Side-chain chemistry of a minibinder against Teth514_1147

A protein surface that mixes hydrocarbon side chains with charged ones poses a problem of balance. Covering the nonpolar groups releases water favorably, but a polar group that loses its water needs a new partner. The site considered here, on the UPF0251 protein Teth514_1147 from Thermoanaerobacter sp., was such a mixture, spread over helices, loops and a short stretch of strand.

The target sequence was: MPRPPKCRWVRSEPNVTHFKPVGVPMSMLDEVILTVEELEAIRLKDLEGLEQEECADMMKVSRPTFFRIINSARQKVADALVNGKAIRVEGGNYRVYEEEQRGHRGMRHRHGH

The starting design, a helical minibinder of 63 residues, was: MSPGERLMYLLHREWAQLFSELGFDEESIDRLIAGVPGETRRNFKAVFREVYEEYLARKAAAQ

Structure prediction before any mutation:
């Protein structure tokens, strides 16, 4: 039976969703849409440096699915960097792990007695 | 440098500054851009290193 893997788990909603070079009108810039799960894949794999299997586990997807997501994400970001495009983070099929604020540092504060 | 090269340099600097503020360092940037063609990758990486060092200096001075 195929899984219903429509949702990818991500740590949090992105805080910043639109990235563009300053001083260039939007009419001069093409735009690349990066989905929320694509941003999360880059965070896990490229920012945090986790291995592909662990990234897939954290996002609750198969390894082939994670591979497709990260490859798509990297192509989009590379295109934006190389060709001077804006990036907008929008859309995707995702669920957020926990609603507890990261700023609810009390969890760490409580544990760090 | 040509106007196109100057524009690309400025765009690279703005991206490098944004990615530094997002938490990327030289290693994480290397992972992100590994698939970029050689000369463009080297150009962006050089700009990123320059900007990232400026970013670190600003963070250290603000302590």
């Amino acid at each position: 039976m195929p899984r219903p893997p429509k949702c990818r788990w991500v740590r949090s909603e992105p805080n910043v969703t639109h990235f563009k070079p300053v001083g260039v009108p939007m009419s001069m810039l093409d735009e690349v849409i990066l989905t929320v799960e694509e941003l999360e894949a880059i965070r896990l794999k490229d920012l945090e440096g986790l291995e592909q299997e662990e990234c897939a586990d954290m996002m609750k997807v198969s390894r082939p699915t994670f591979f497709r997501i990260i490859n798509s994400a990297r192509q989009k970001v590379a295109d934006a960097l190389v060709n001077g495009k804006a990036i907008r983070v929008e859309g995707g099929n995702y669920r957020v792990y926990e609603e507890e604020q990261r700023g609810h540092r009390g969890m760490r504060h409580r544990h760090g007695h | 440098m040509s106007p196109g090269e100057r524009l690309m340099y400025l765009l690279h600097r703005e991206w490098a500054q944004l990615f530094s503020e997002l938490g990327f360092d030289e290693e994480s940037i290397d992972r992100l851009i590994a698939g970029v063609p050689g000369e463009t990758r080297r150009n962006f990486k050089a700009v990123f290193r320059e900007v990232y060092e400026e970013y670190l200096a600003r963070k250290a001075a603000a302590q």

Each candidate carried one mutation in the binder and was compared with the running best from which it was made. All structures and outcomes came from a structural model, so they are plausible predictions that no experiment has checked.

The first candidate carried L10→E, exchanging a leucine in the binder's first helix for an acid. The model could not place the starting design reliably on the target, so the leucine had no assignable contacts. Predicted binding was about as likely as before, and the starting design remained the running best. The mutant's placement was also uncertain, leaving no contacts to interpret.

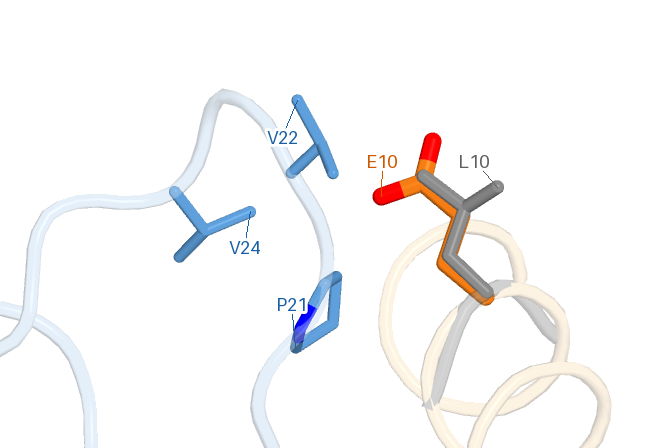
L10→E near target P21, V22 and V24, with the old binder laid onto the new pose, the old side chain gray, the new one orange and target residues blue. Each close-up shows one of several predicted models, with close polar atoms joined by dashes; the discussion ignores those that don't recur across predictions.

S28→V replaced a small hydroxyl side chain in the second helix, likewise without assignable partners, with a branched hydrocarbon. By the model, this candidate was neither more nor less likely to bind, and it was set aside. The complex remained poorly defined, suggesting that a little nonpolar surface here was not enough to locate the binder.

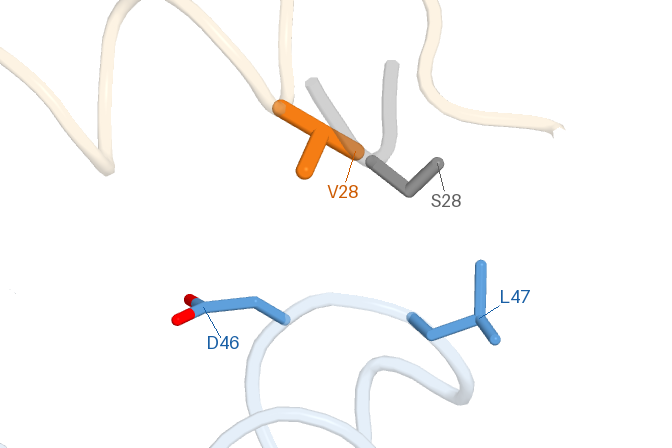
S28→V with target D46 and L47.

S28→N changed the same serine to an amide. This candidate was more likely to bind, by the model, and became the running best. The binder now took a defined position, in which N28 formed a hydrogen bond to the backbone of target D46. Asparagine reaches farther than serine and offers polar groups that valine lacks, which probably explained why it alone of the three helped to fix the second helix against the target.

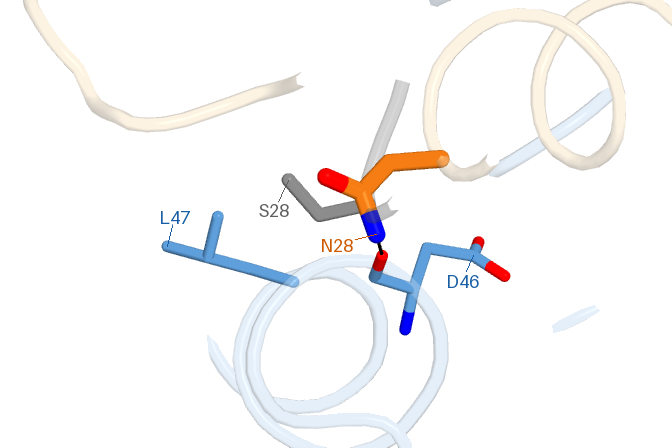
S28→N with target D46 and L47.

In the third helix, T40→D put a carboxylate in place of a threonine that grazed target V82. The model judged the mutant less likely to bind, and threonine was kept. No dependable arrangement of the complex remained. A likely cause was the cost of bringing a strongly hydrated charge up against a valine, which could offer it no polar partner.

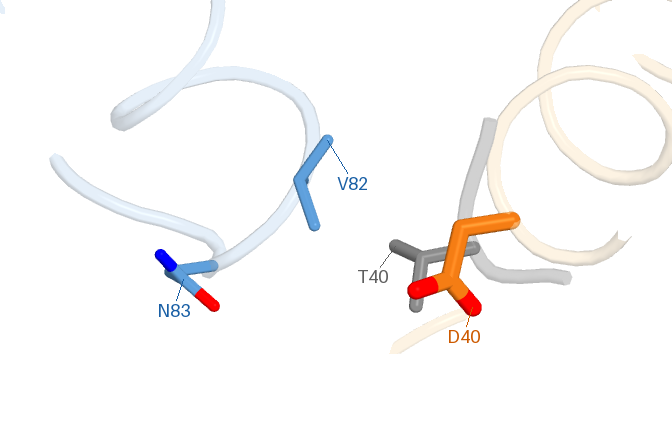
T40→D with target V82 and N83.

W15→Y altered a tryptophan in the first helix that lay against target F19, P21, L81, A86 and I87 and was hydrogen-bonded to the backbone of target A80 and K85. Binding became far less likely in the prediction, so the running best was unchanged. The binder no longer settled in a clear position. Although tyrosine is also aromatic, its hydroxyl sits differently from the indole NH and may have been left unpaired among nonpolar side chains.

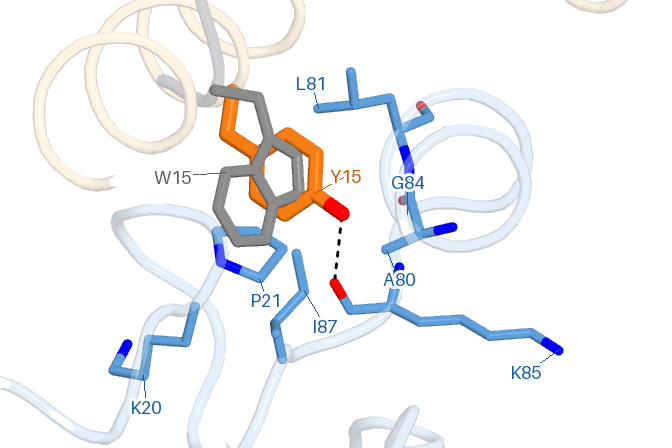
W15→Y with target K20, P21, A80, L81, G84, K85 and I87.

T40→Y introduced a large ring where threonine had made its light contact with target V82. The predicted likelihood of binding hardly moved, and the mutation was not carried forward. The tyrosine rested on V82 and binder I29 met target L81, but binder R31 came close to the like charge of target R74. These effects may have offset one another. Taken with the aspartate result, this suggested that position 40 accepted bulk more readily than negative charge.

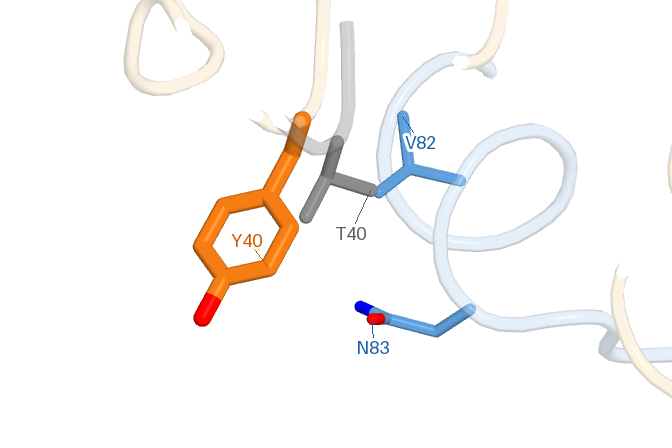
T40→Y with target V82 and N83.

L32→D shortened and charged a second-helix leucine that had nestled against target I42, R74 and V77. By the model, the candidate was far less likely to bind, and it was dropped. Its position on the target could not be established. Despite the nearby arginine, aspartate probably lost too much by giving up hydrocarbon contact and bringing a charge against the target's isoleucine and valine.

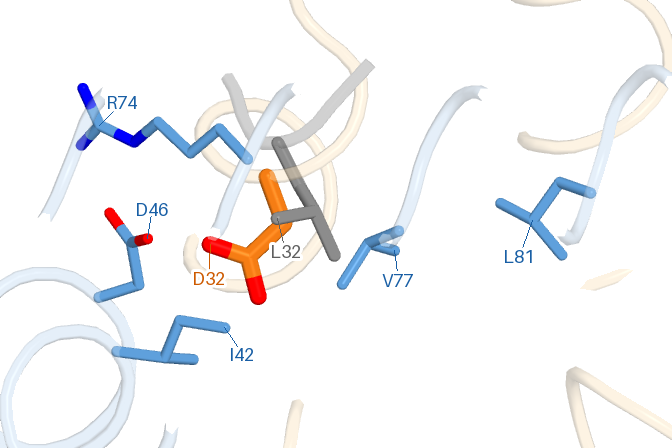
L32→D with target I42, D46, R74, V77 and L81.

W15→N placed a small amide where the tryptophan had spanned the target from F19 and P21 to L81 and I87. This mutant was predicted to be much less likely to bind, and tryptophan stayed. No trustworthy complex emerged. Asparagine can donate a hydrogen bond, as indole can, but it presumably offered too little nonpolar surface for this part of the target.

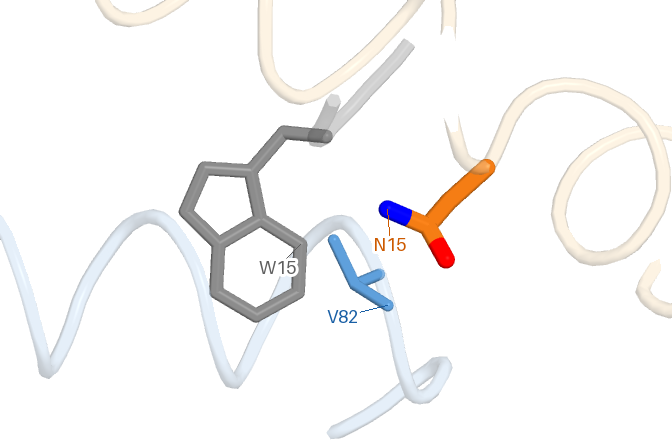
W15→N with target V82, the old binder laid onto the new pose.

M8→Y exchanged a first-helix methionine, which leaned on target N83, for an aromatic residue. The modelled likelihood of binding fell sharply, and the mutation was discarded. The binder lost its defined placement. Methionine can bend to fit a narrow space, and a rigid ring may not have fitted there, although no contacts were available to confirm this.

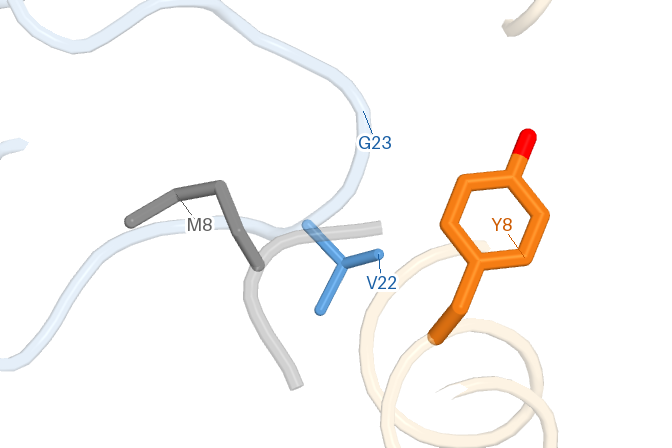
M8→Y with target V22 and G23, the old binder laid onto the new pose.

G23→Q added a side chain in the loop after the binder's first helix, where glycine only brushed target L47. The model made this candidate far less likely to bind, so glycine was retained. The mutant could not be positioned with confidence, and so slight an original contact did not explain the loss. Glycine permits backbone angles that strain other residues, and the turn between the helices may have depended on them.

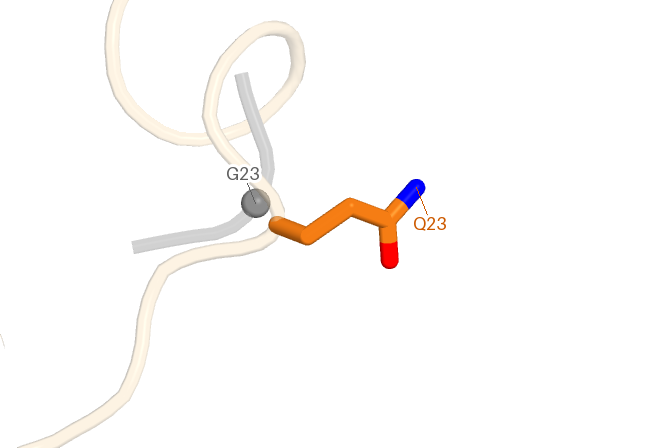
G23→Q, with the old binder laid onto the new pose.

L18→Y enlarged a first-helix leucine that sat against target F19. The candidate was probably less likely to bind, by the model, and was not adopted. Its placement was uncertain. If the loss was real, it may have reflected the difficulty of fitting a hydroxyl into largely nonpolar surroundings.

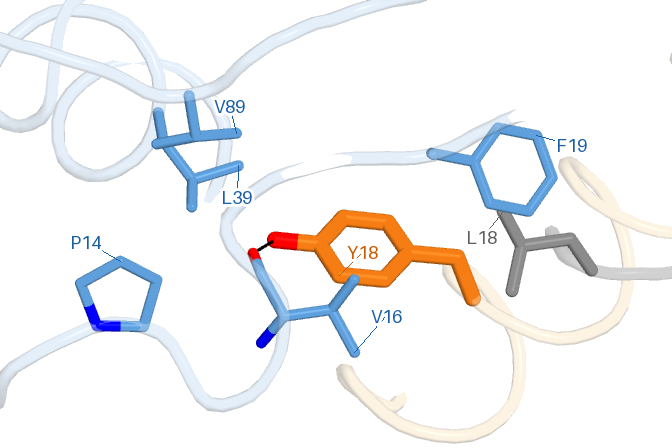
L18→Y with target P14, V16, F19, L39 and V89.

At the end of the first helix, L22→F put a ring in place of a leucine in marginal contact with target L47. Predicted binding was far less likely, and leucine was kept. The model found no convincing position for the mutant, so contacts gave no explanation. Since both residues are hydrophobic, shape was the more plausible difficulty, perhaps through crowding at the binder's own turn.

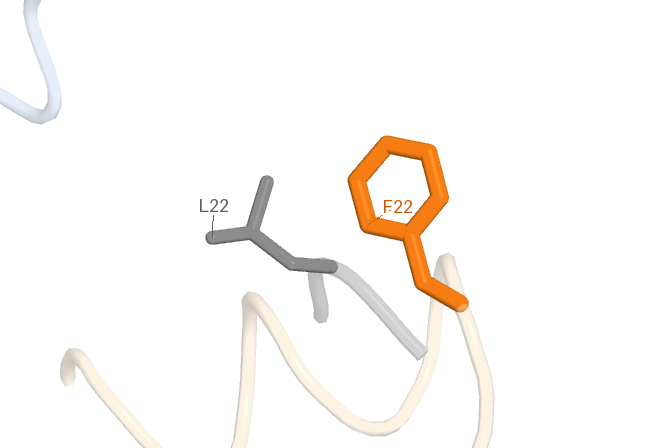
L22→F, with the old binder laid onto the new pose.

L10→E was then made in the running best, which contained N28 and in which L10 had no consistent contact with the target. By the model, this candidate was far more likely to bind, and it became the running best. E10 lay against target P21, and the contacts of the first helix shifted. Binder L7, M8 and L11 gained contacts with target L29, G84 and K85, respectively, while binder W15 left target F19, P21 and A86.

The glutamate made no evident salt bridge, so the gain may have come from this reseating of the helix, with a polar residue at the rim helping to define which face turned toward the target. The same mutation had made no appreciable difference to the starting design, which suggested that its benefit depended on the foothold provided by N28.

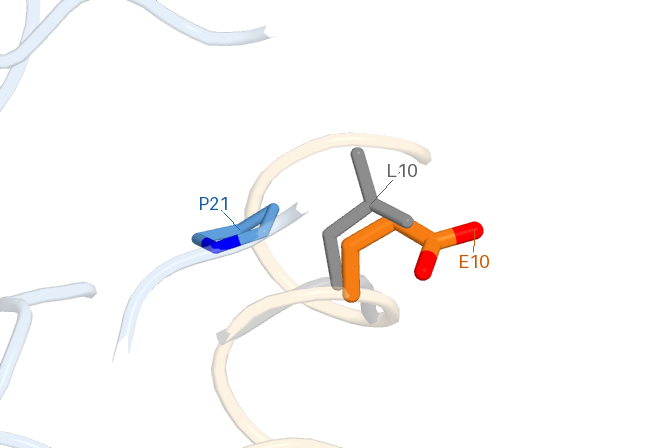
L10→E with target P21, the old binder laid onto the new pose.

W15→I substituted a compact, branched hydrocarbon for the tryptophan, which by now touched target V32, L34, V77, A80, L81 and I87 and was hydrogen-bonded to the backbone of target K85. The model rated the mutant more likely to bind, making it the running best. I15 fitted against target A80, L81 and I87 without the hydrogen bond. Binder Q17 reached target F19, and binder L7 parted from target L29.

Together with the tyrosine and asparagine results, this implied that the pocket favored a nonpolar side chain and required neither a ring nor a hydrogen bond. The comparison was imperfect, however, because those two mutations had been made without E10.

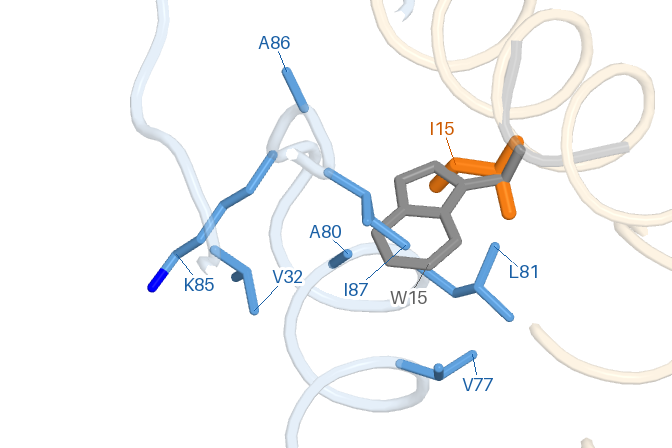
W15→I with target V32, V77, A80, L81, K85, A86 and I87.

I15→V removed one carbon from the side chain lying against target A80, L81 and I87. The candidate was about equally likely to bind in the model, and isoleucine stayed. Valine kept L81 and I87 but lost A80. Binder L11, L18 and L22 picked up target L29, V89 and R43, respectively, whereas binder E10 and L11 lost target P21 and binder E14 lost target F19. The helix apparently adjusted to the smaller hydrocarbon at little net cost.

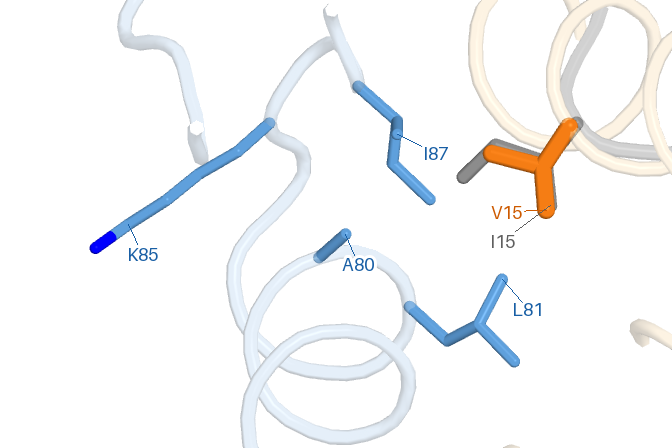
I15→V with target A80, L81, K85 and I87.

R31→L replaced a second-helix arginine that rested on target D46 and formed hydrogen bonds to the backbone of target D46 and L47. The prediction was essentially unchanged, and arginine was retained. Leucine preserved the contact with D46 but not the hydrogen bonds. Along the first helix, contacts were traded, with binder L18 gaining target V16 and binder Q17 losing target F19, among others. The arginine's hydrogen bonds thus seemed dispensable, perhaps because they did little more than repay the cost of shedding water.

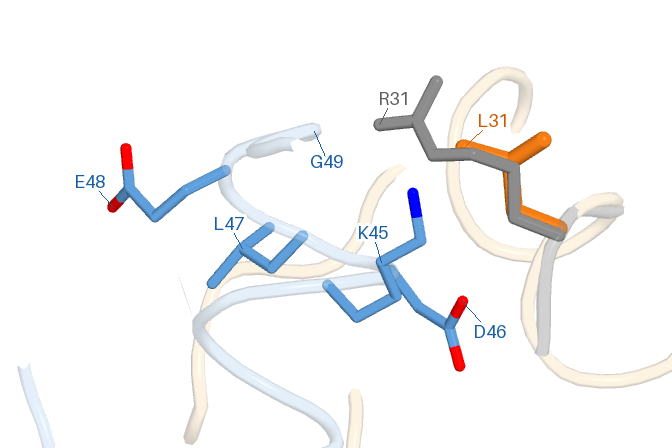
R31→L with target K45, D46, L47, E48 and G49.

L18→F put a plain aromatic ring in place of the leucine touching target F19. By the model, binding was no more or less likely, and the running best stood. The phenylalanine reached target V16 and V89 as well as F19, and the binder's own F19 met target I87. Meanwhile, binder E10, L11 and E14 lost target P21, A86 and F19, respectively, which may have cancelled the gain. The tolerance of phenylalanine pointed to the hydroxyl as the source of tyrosine's probable disadvantage, though the two were tested in different backgrounds.

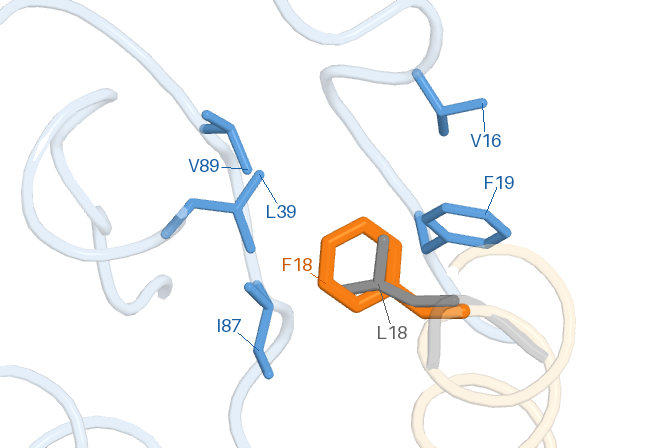
L18→F with target V16, F19, L39, I87 and V89.

The best design overall combined S28→N, L10→E and W15→I. It had a confidently predicted interface and was, by the model, far more likely to bind than the starting design.

Its sequence was: MSPGERLMYELHREIAQLFSELGFDEENIDRLIAGVPGETRRNFKAVFREVYEEYLARKAAAQ

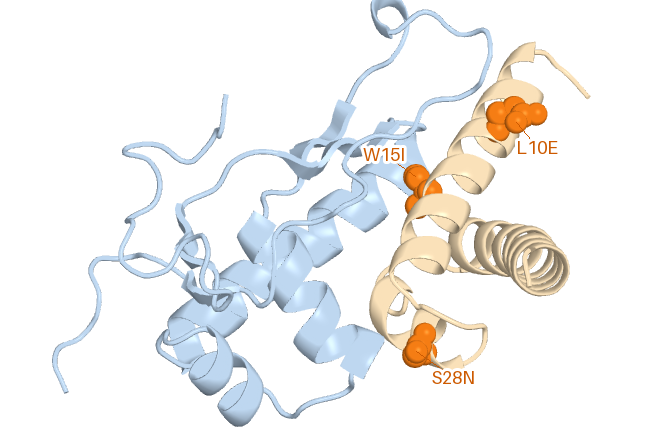
The whole final complex, with the target pale blue, the binder pale orange and the side chains that differ from the start shown as orange spheres.

The predictions favored a binder that covered the target's nonpolar surface with well-fitted hydrophobic side chains. Binder I15 occupied the patch formed by target A80, L81 and I87, binder F19 and L32 covered target I42 and V77, and binder L11 lay across target P21 and G84 to A86. Binder L18, F24 and F44 extended this cover to target F19, L47 and L81, respectively. Isoleucine or valine suited position 15, and leucine or phenylalanine suited position 18.

Around this core, the model favored glutamate at binder position 10 together with asparagine at 28, although the N28 hydrogen bond was not among the final contacts. Binder H12 and R31 supplied hydrogen bonds to the target backbone, with leucine an acceptable substitute at 31. The predictions argued against aspartate at binder positions 32 and 40, tyrosine or asparagine at 15, and probably tyrosine at 18. They also favored keeping M8 and L22 over the aromatic replacements tried, and keeping glycine in the turn at position 23.